Tuning a nanobody against ribosomal protein L9

The target was 50S ribosomal protein L9 from Pseudovibrio, a component of the large ribosomal subunit, and the sequence used may cover only one domain. Its binding site spanned strands and loops, mixing acidic, basic and nonpolar side chains.

Target sequence: MAAKMKIEILKRTVCGGEPVAPGDVVNASEKDAKFLINMKKAETTTRRVGKAKAGEKPKEEDEPAGD

Starting nanobody: QVQLQESGGGLVQAGGSLRLSCAASERLSDDAVVGWFRQGPGKEREFAAAIRWETGRAYYADSVKGRFTISRDNDKNTVYLQMNSLKPDDTAVYYCAASQEVLVRSEFTVNGFAYWGQGTQVTVSS

In silico complex, binder last:
Amino acid sequence: MAAKMKIEILKRTVCGGEPVAPGDVVNASEKDAKFLINMKKAETTTRRVGKAKAGEKPKEEDEPAGD
Amino acid sequence: QVQLQESGGGLVQAGGSLRLSCAASERLSDDAVVGWFRQGPGKEREFAAAIRWETGRAYYADSVKGRFTISRDNDKNTVYLQMNSLKPDDTAVYYCAASQEVLVRSEFTVNGFAYWGQGTQVTVSS
């Protein structure tokens, strides 16, 4: 069983054979997650897994941006 | 190319609030990130907050988390920064910045943003 990484989707794409949209938070295999992160289509997150809601602003706090 | 205009700066007492606005001259792309940076006297320009245009997903520097709220209004092509519980250390010129391309969190730096406003002064008196 491969390790999972929690990622937030930044650009519409496919992950684990399923379509994913910007704002979605998914658990992905390490392989899929690293691929999407390298392509700037996803990044790691502490947010809860879930689909983005159309027209709503997420309220979850996230890691601070770097300088 | 997009132009950014900040407004809403001014003088406020410590503990007070201000709301900054950043109007973009054209529609932002779905990939766009809009951020607020600030530069205090004798300090480097530093990241304060950012928002992903399409989703409204917000990010904050630790120094402002819980006190500042970034939001956007798609219809008005405008980003807002609500600043509450202001402290003298929040005194700075606040700059709106934008990227029309996706940025990851590590790119929320001065070098990551292509478009910049002229800045608006916020002064917090003790």

All binding effects described here were estimated from modeled structures, and none was tested in the laboratory.

In the starting model, binder Asp31 in CDR1 formed a salt bridge with target Lys11. CDR2 brought Arg52 and Arg57 to acidic target residues and laid Glu54 and Thr55 against target Pro22. CDR3 met the target around Leu10, Lys40 and Glu43, while framework Phe47 and Lys65 touched the target's tail. Each trial was built on and compared with the best design so far, called the parent.

Trial 1 changed valine 104 to threonine and glutamate 107 to isoleucine in CDR3, and was predicted to bind worse. Binder Val104 had only grazed the target, while Glu107 had formed a salt bridge with target Lys40. The variant could not be placed reliably. Losing the charge pair may have mattered, but the changes were not separated.

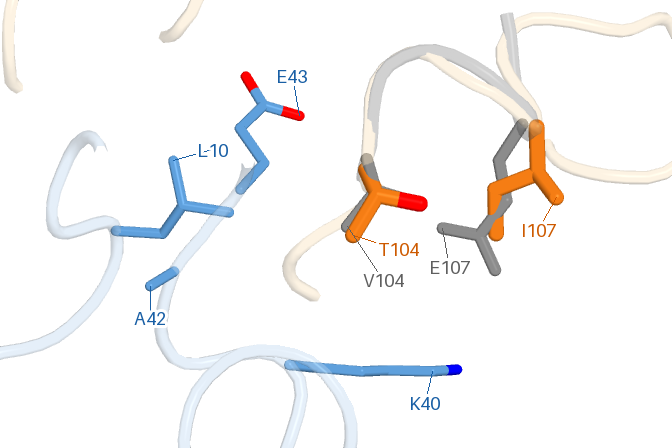
Valine 104 to threonine and glutamate 107 to isoleucine near target Leu10, Lys40 and Glu43, with old side chains gray, new ones orange and target residues blue. In every panel, a dashed line is a polar contact in that particular model; some don't hold up in repeat predictions, and the text doesn't count them.

Trial 2, arginine 52 to leucine and arginine 57 to tryptophan in CDR2, was expected to reduce affinity greatly. Binder Arg52 had paired with target Glu43, and Arg57 with target Glu8 and Asp62. Neither replacement could form a salt bridge, which may explain why no dependable binding mode emerged.

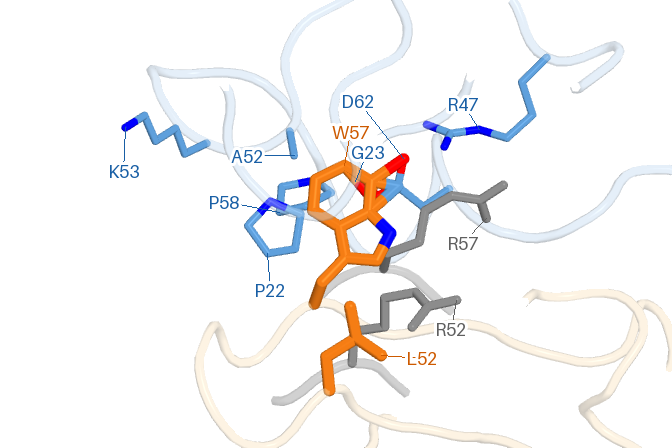
Arginine 52 to leucine and arginine 57 to tryptophan, with target Pro22, Arg47, Pro58 and Asp62.

In trial 3, glutamate 54 to aspartate and threonine 55 to isoleucine underperformed in silico. Within CDR2, the shorter Asp54 lost touch with target Pro22, while Ile55 lay against target Pro22 and Gly23. The binder shifted, and its Arg57 lost packing against target Glu8 and the salt bridge to Asp62. Binder Arg105 also stopped packing against target Glu43.

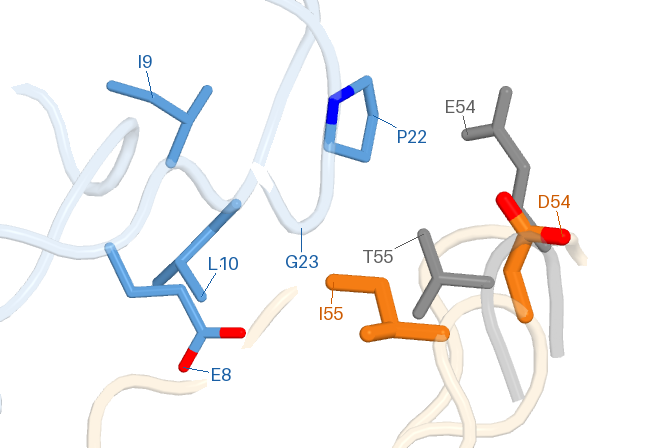
Glutamate 54 to aspartate and threonine 55 to isoleucine, with target Leu10, Pro22 and Gly23.

Trial 4 paired glutamate 54 to tyrosine with threonine 55 to isoleucine, and predicted binding stayed about level. Binder Tyr54 kept contact with target Pro22, and Ile55 reached target Leu10, Pro22 and Gly23. The added packing may have been offset as binder Arg57 lost its salt bridge to target Asp62 and binder Val102 left target Lys40. The starting design remained the parent.

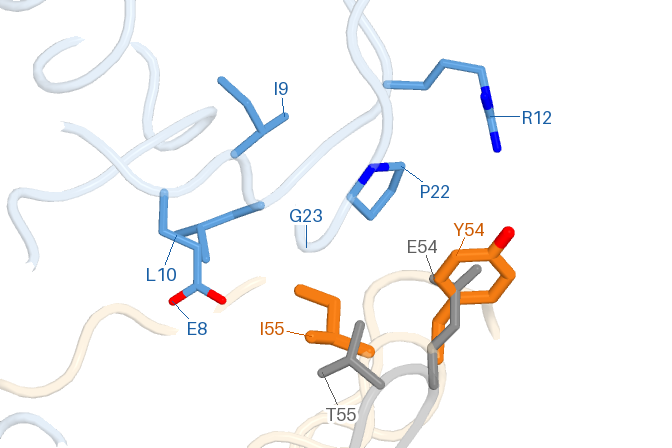
Glutamate 54 to tyrosine and threonine 55 to isoleucine, with target Leu10, Arg12, Pro22 and Gly23.

Trial 5 changed threonine 55 to serine and alanine 58 to tryptophan in CDR2, and was predicted to bind more tightly. Binder Ser55 still touched target Pro22. Where Ala58 had made no steady contact, the large indole rested against target Pro58 and Glu63. The binder shifted, its Tyr59 gaining a hydrogen bond to target Glu8 and its Arg57 losing the salt bridge to target Asp62. The new packing plausibly helped, though neither change was tried alone. This design became the parent.

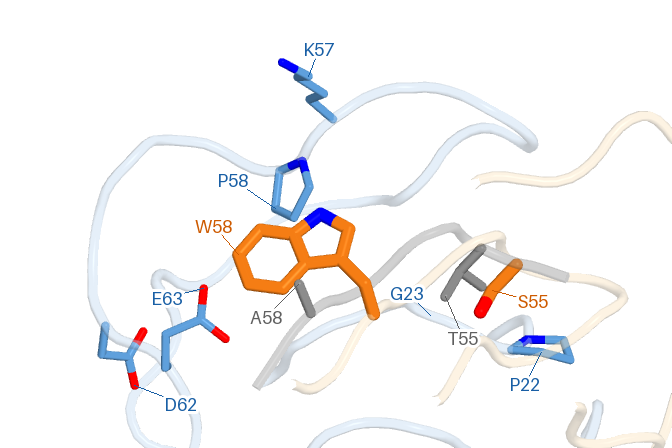
Threonine 55 to serine and alanine 58 to tryptophan, with target Pro22, Pro58 and Glu63.

Trial 6, arginine 52 to leucine alone, was predicted to impair binding severely and gave no reliable pose. Binder Arg52 had packed against target Leu10 while pairing with Glu43. Leucine offered nonpolar surface but less reach and no charge, suggesting that packing alone was insufficient here.

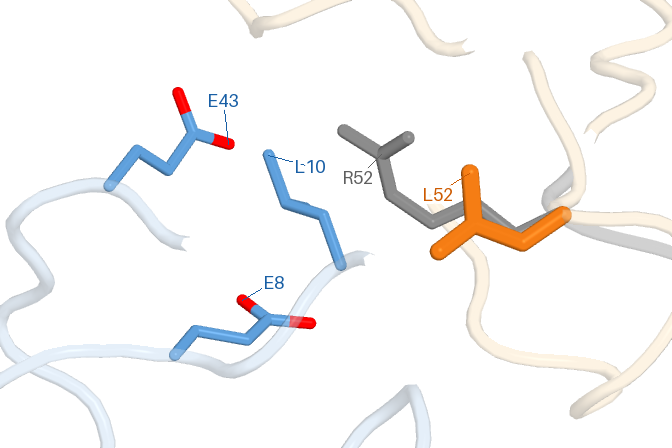
Arginine 52 to leucine, with target Glu8, Leu10 and Glu43.

In trial 7, arginine 57 to lysine and valine 102 to alanine underperformed by a wide margin in silico. Binder Arg57 had paired with target Glu8 and touched Arg47 and Pro64. In CDR3, Val102 had packed against target Leu10 and Lys40, with a backbone hydrogen bond to the latter. Lysine kept the charge without the flat guanidinium group, and alanine gave up nonpolar bulk. With the variant's placement uncertain, either could have been responsible.

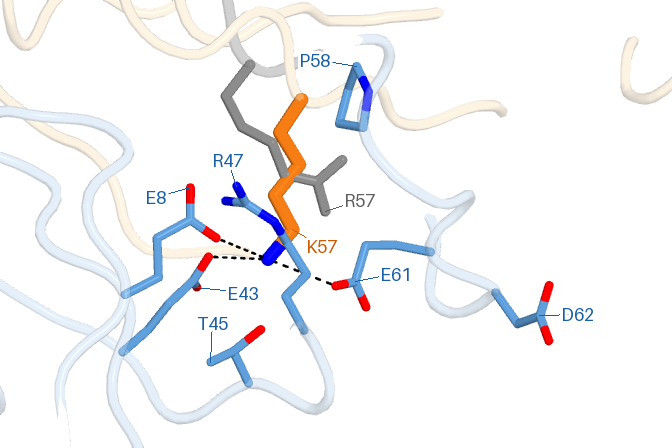
Arginine 57 to lysine, with target Glu8, Arg47 and Asp62.

Trial 8 changed serine 55 to glycine and leucine 103 to tyrosine, and was predicted to bind far more weakly. Binder Ser55 had touched target Pro22, while Leu103 in CDR3 had only brushed target Leu10 and Lys40. No clear pose emerged, and these modest contacts did not explain so large a loss.

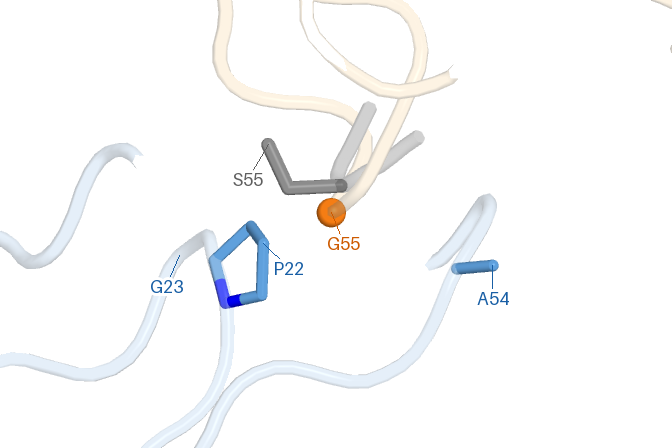
Serine 55 to glycine, with the variant laid onto the parent's pose near target Pro22, Gly23 and Ala54.

Trial 9, arginine 57 to glutamate with arginine 105 to alanine, was expected to reduce affinity sharply. In CDR3, Arg105 had held target Glu43 through packing, a salt bridge and a backbone hydrogen bond, and had also bonded to the backbone of target Thr44. Alanine removed that reach, while binder Glu57 may have repelled target Glu8. The variant found no convincing position.

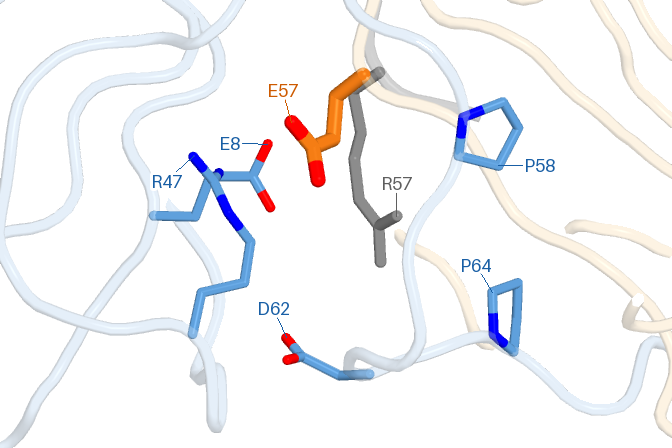
Arginine 57 to glutamate, with target Glu8, Arg47 and Asp62.

Trial 10 changed arginine 105 to asparagine and was predicted to bind worse. The backbone hydrogen bond to target Glu43 survived, but the packing, the salt bridge and the bond to target Thr44 disappeared. The short, neutral side chain apparently could not reach those partners.

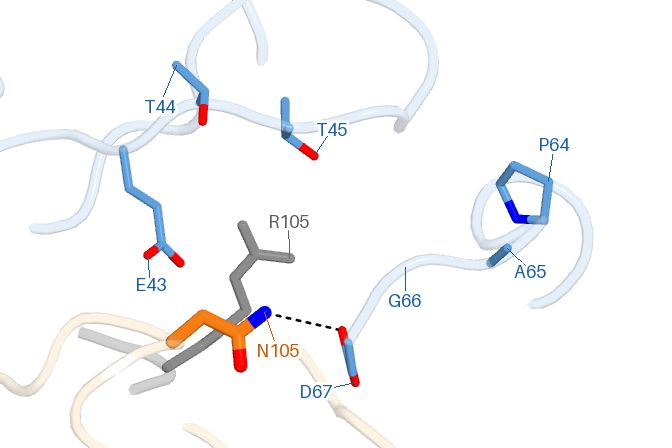
Arginine 105 to asparagine, with target Glu43, Thr44 and Pro64.

In trial 11, arginine 105 to glutamine left predicted affinity about unchanged, and the parent was kept. Binder Gln105 retained the backbone bond and packing with target Glu43 and replaced the salt bridge with a hydrogen bond. The pose shifted, and binder Trp58 lost contact with target Glu63. Glutamine was just one methylene longer than asparagine, so reach and hydrogen bonding seemed to matter more here than charge.

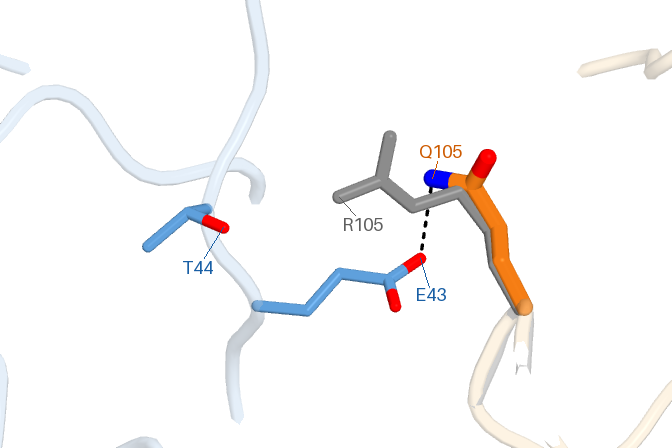
Arginine 105 to glutamine, with the parent laid onto the new pose near target Glu43 and Thr44.

Trial 12, tryptophan 58 to phenylalanine and valine 104 to glutamate, was predicted to impair binding. Binder Phe58 kept target Pro58 but exchanged Glu63 for Glu60, and binder Glu104 touched target Lys40 without forming a salt bridge. Framework Phe47 gained contact with target Ala65, but the hydrogen bonds from binder Tyr59 to target Glu8 and from binder Val102 to target Lys40 vanished, perhaps outweighing the gains.

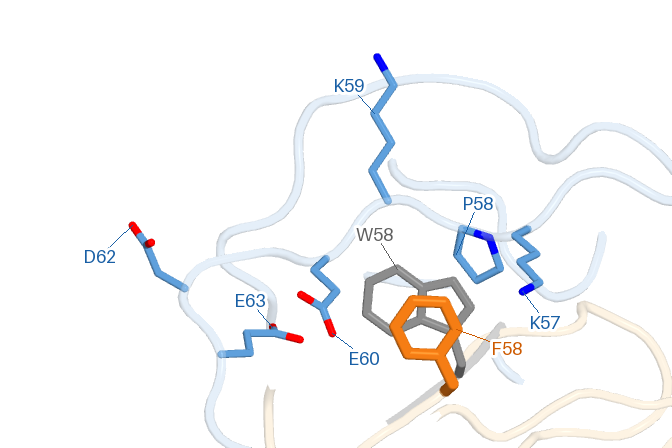
Tryptophan 58 to phenylalanine, with target Pro58, Glu60 and Glu63.

Trial 13 changed tryptophan 58 to alanine and valine 104 to proline, and roughly matched the parent in silico without replacing it. Binder Ala58 made no steady contact, but Pro104 packed against target Leu10 and Lys40, possibly compensating. In the shifted pose, binder Tyr59 switched from target Glu8 to Glu43, binder Glu54 stopped packing against target Pro22, and binder Val102 lost its backbone bond.

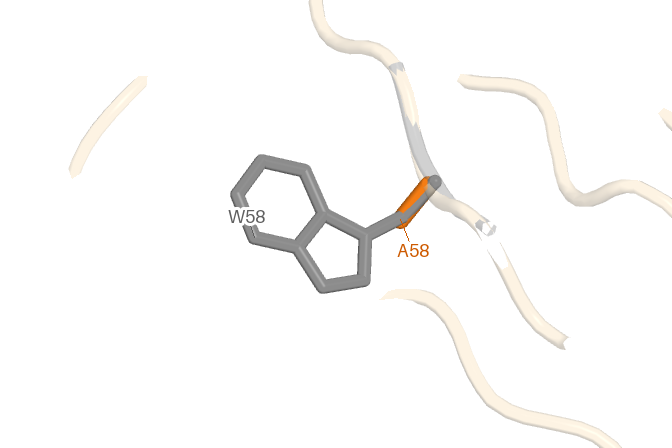
Tryptophan 58 to alanine, with the parent laid onto the new pose and no target residue close enough to draw.

In trial 14, glutamate 54 to tyrosine and arginine 105 to asparagine were expected to reduce affinity. Binder Tyr54 stayed on target Pro22 but traded a salt bridge with target Arg12 for a hydrogen bond. The pose shifted, taking binder Ser55 off that proline. Asn105 again kept only its backbone bond to target Glu43, which, given trial 10, could have accounted for the result.

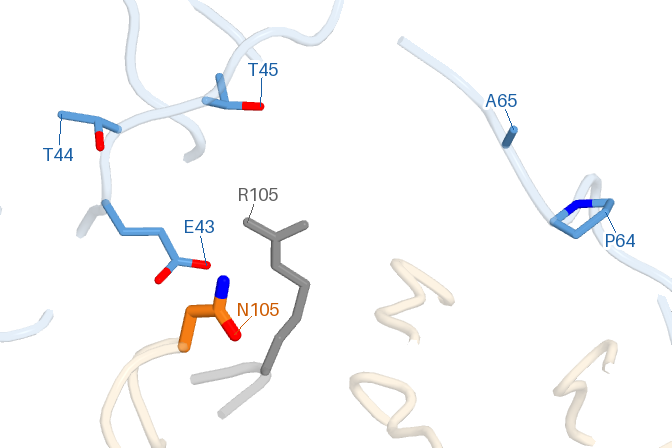
Arginine 105 to asparagine, with target Glu43, Thr44 and Thr45.

Trial 15, valine 102 to methionine and leucine 103 to glutamine, was predicted to bind much worse, with no trustworthy pose. A long, flexible side chain replaced the compact valine against target Leu10 and Lys40, and its lightly touching neighbor became polar. Either might have disturbed the fit of CDR3.

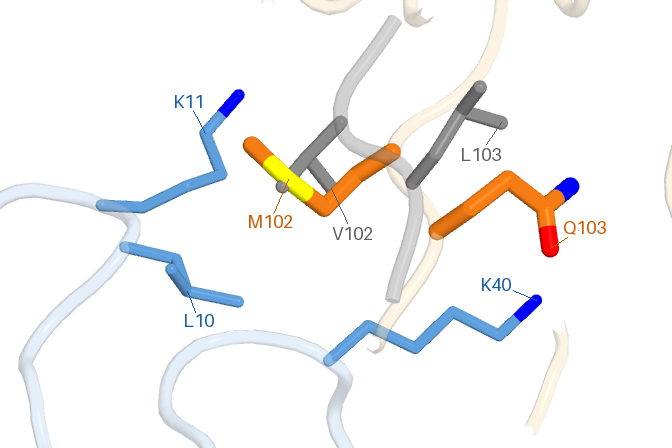
Valine 102 to methionine and leucine 103 to glutamine, with target Leu10, Lys11 and Lys40.

Trial 16 changed aspartate 31 to proline and tyrosine 59 to histidine, and was predicted to bind more weakly. Neither new residue made steady contact, so the CDR1 salt bridge to target Lys11 and the CDR2 hydrogen bond to target Glu8 went unreplaced. Binder Arg57 also lost its salt bridge to target Glu8, and binder Val102 its packing against target Lys40.

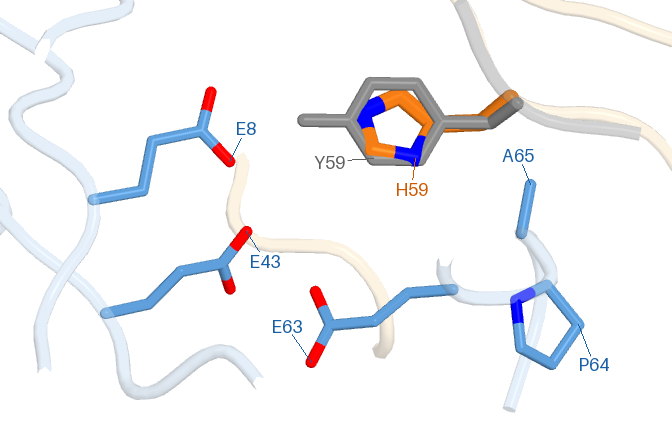
Tyrosine 59 to histidine, with target Glu8, Glu43 and Glu63.

In trial 17, valine 102 to serine was expected to reduce affinity greatly, and the complex could not be modeled with confidence. Small, polar serine probably could not replace valine's packing against target Leu10 and Lys40. Alongside the paired alanine and methionine changes, this suggested a need for both nonpolar character and a particular shape.

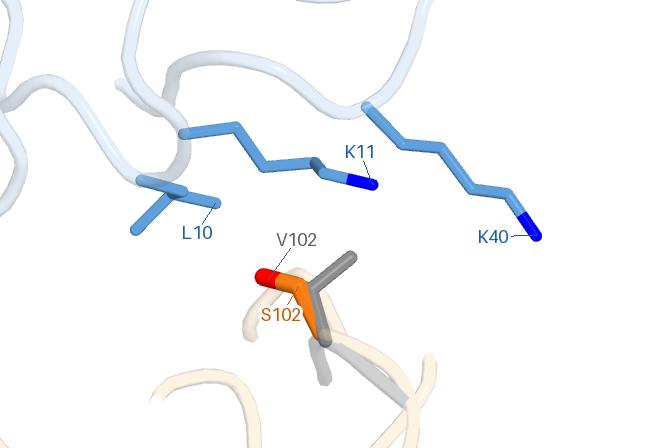
Valine 102 to serine, with target Leu10, Lys11 and Lys40.

Trial 18, leucine 103 to arginine, underperformed heavily in silico and left the pose uncertain. The leucine's light contact with target Leu10 and Lys40 did not explain this. Repulsion from target lysines was possible, but neutral tyrosine and glutamine had also accompanied large losses, so leucine may have supported the shape of CDR3.

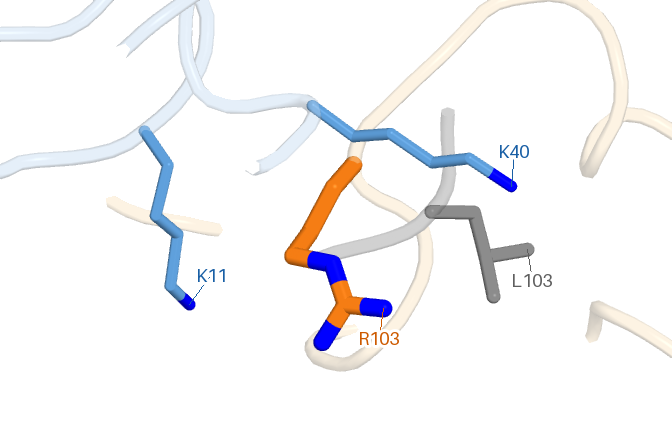
Leucine 103 to arginine, with target Lys11 and Lys40.

Trial 19, tyrosine 59 to asparagine, was predicted to improve binding and became the parent. Binder Tyr59 had bonded to target Glu8, whereas the shorter amide bonded to the backbone of target Glu63. As the pose shifted, binder Trp58 gained contact with target Asp62, and binder Arg57 lost its salt bridge to target Glu8. A better fit to the target's tail may have outweighed that loss.

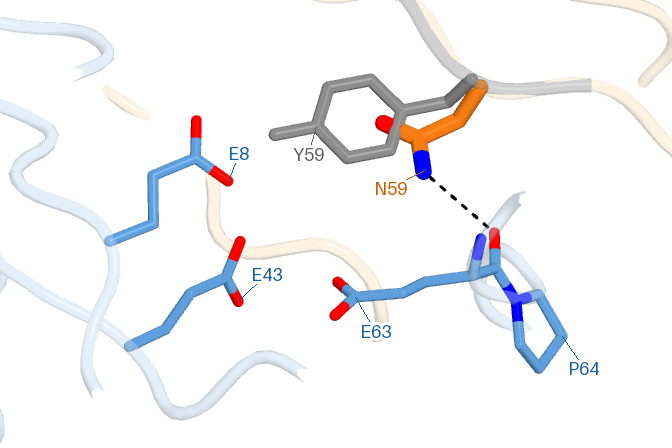
Tyrosine 59 to asparagine, with target Glu8, Glu43, Glu63 and Pro64.

The best design overall carried threonine 55 to serine, alanine 58 to tryptophan and tyrosine 59 to asparagine. It was predicted to bind far better than the start, with moderate confidence in the modeled interface.

Final nanobody: QVQLQESGGGLVQAGGSLRLSCAASERLSDDAVVGWFRQGPGKEREFAAAIRWESGRWNYADSVKGRFTISRDNDKNTVYLQMNSLKPDDTAVYYCAASQEVLVRSEFTVNGFAYWGQGTQVTVSS

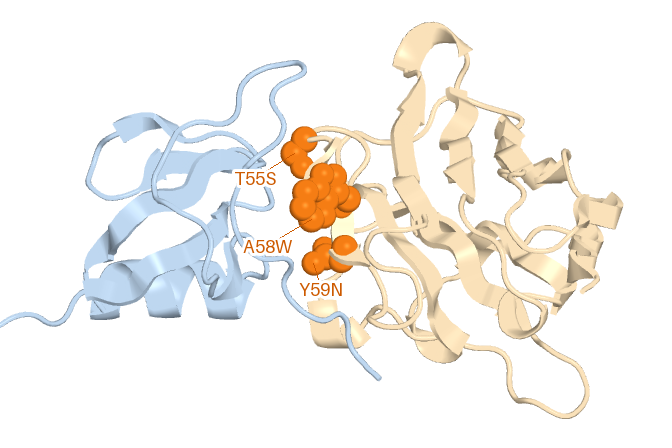
The final complex, with the target pale blue, the binder pale orange and side chains differing from the start as orange spheres.

The predictions favored a binder with an aliphatic pair, Val102 and Leu103, beside target Leu10 and Lys40, and with long polar side chains directed at target Glu43. Arginine suited binder position 52, while 105 accepted arginine or glutamine. Around these, binder Asp31, Glu54 and Glu107 paired with target Lys11, Arg12 and Lys40 respectively, although their contributions were never isolated. Nor was that of binder Arg57, whose replacement always accompanied large predicted losses even though its salt bridges proved dispensable.

The predicted gains came from CDR2, with serine at 55 beside target Pro22, tryptophan at 58 against the target's tail and asparagine at 59 bonding to the tail's backbone. The clearest things to avoid in the binder were leucine at 52, a small polar residue at 102, arginine at 103 and a side chain at 105 too short to reach target Glu43.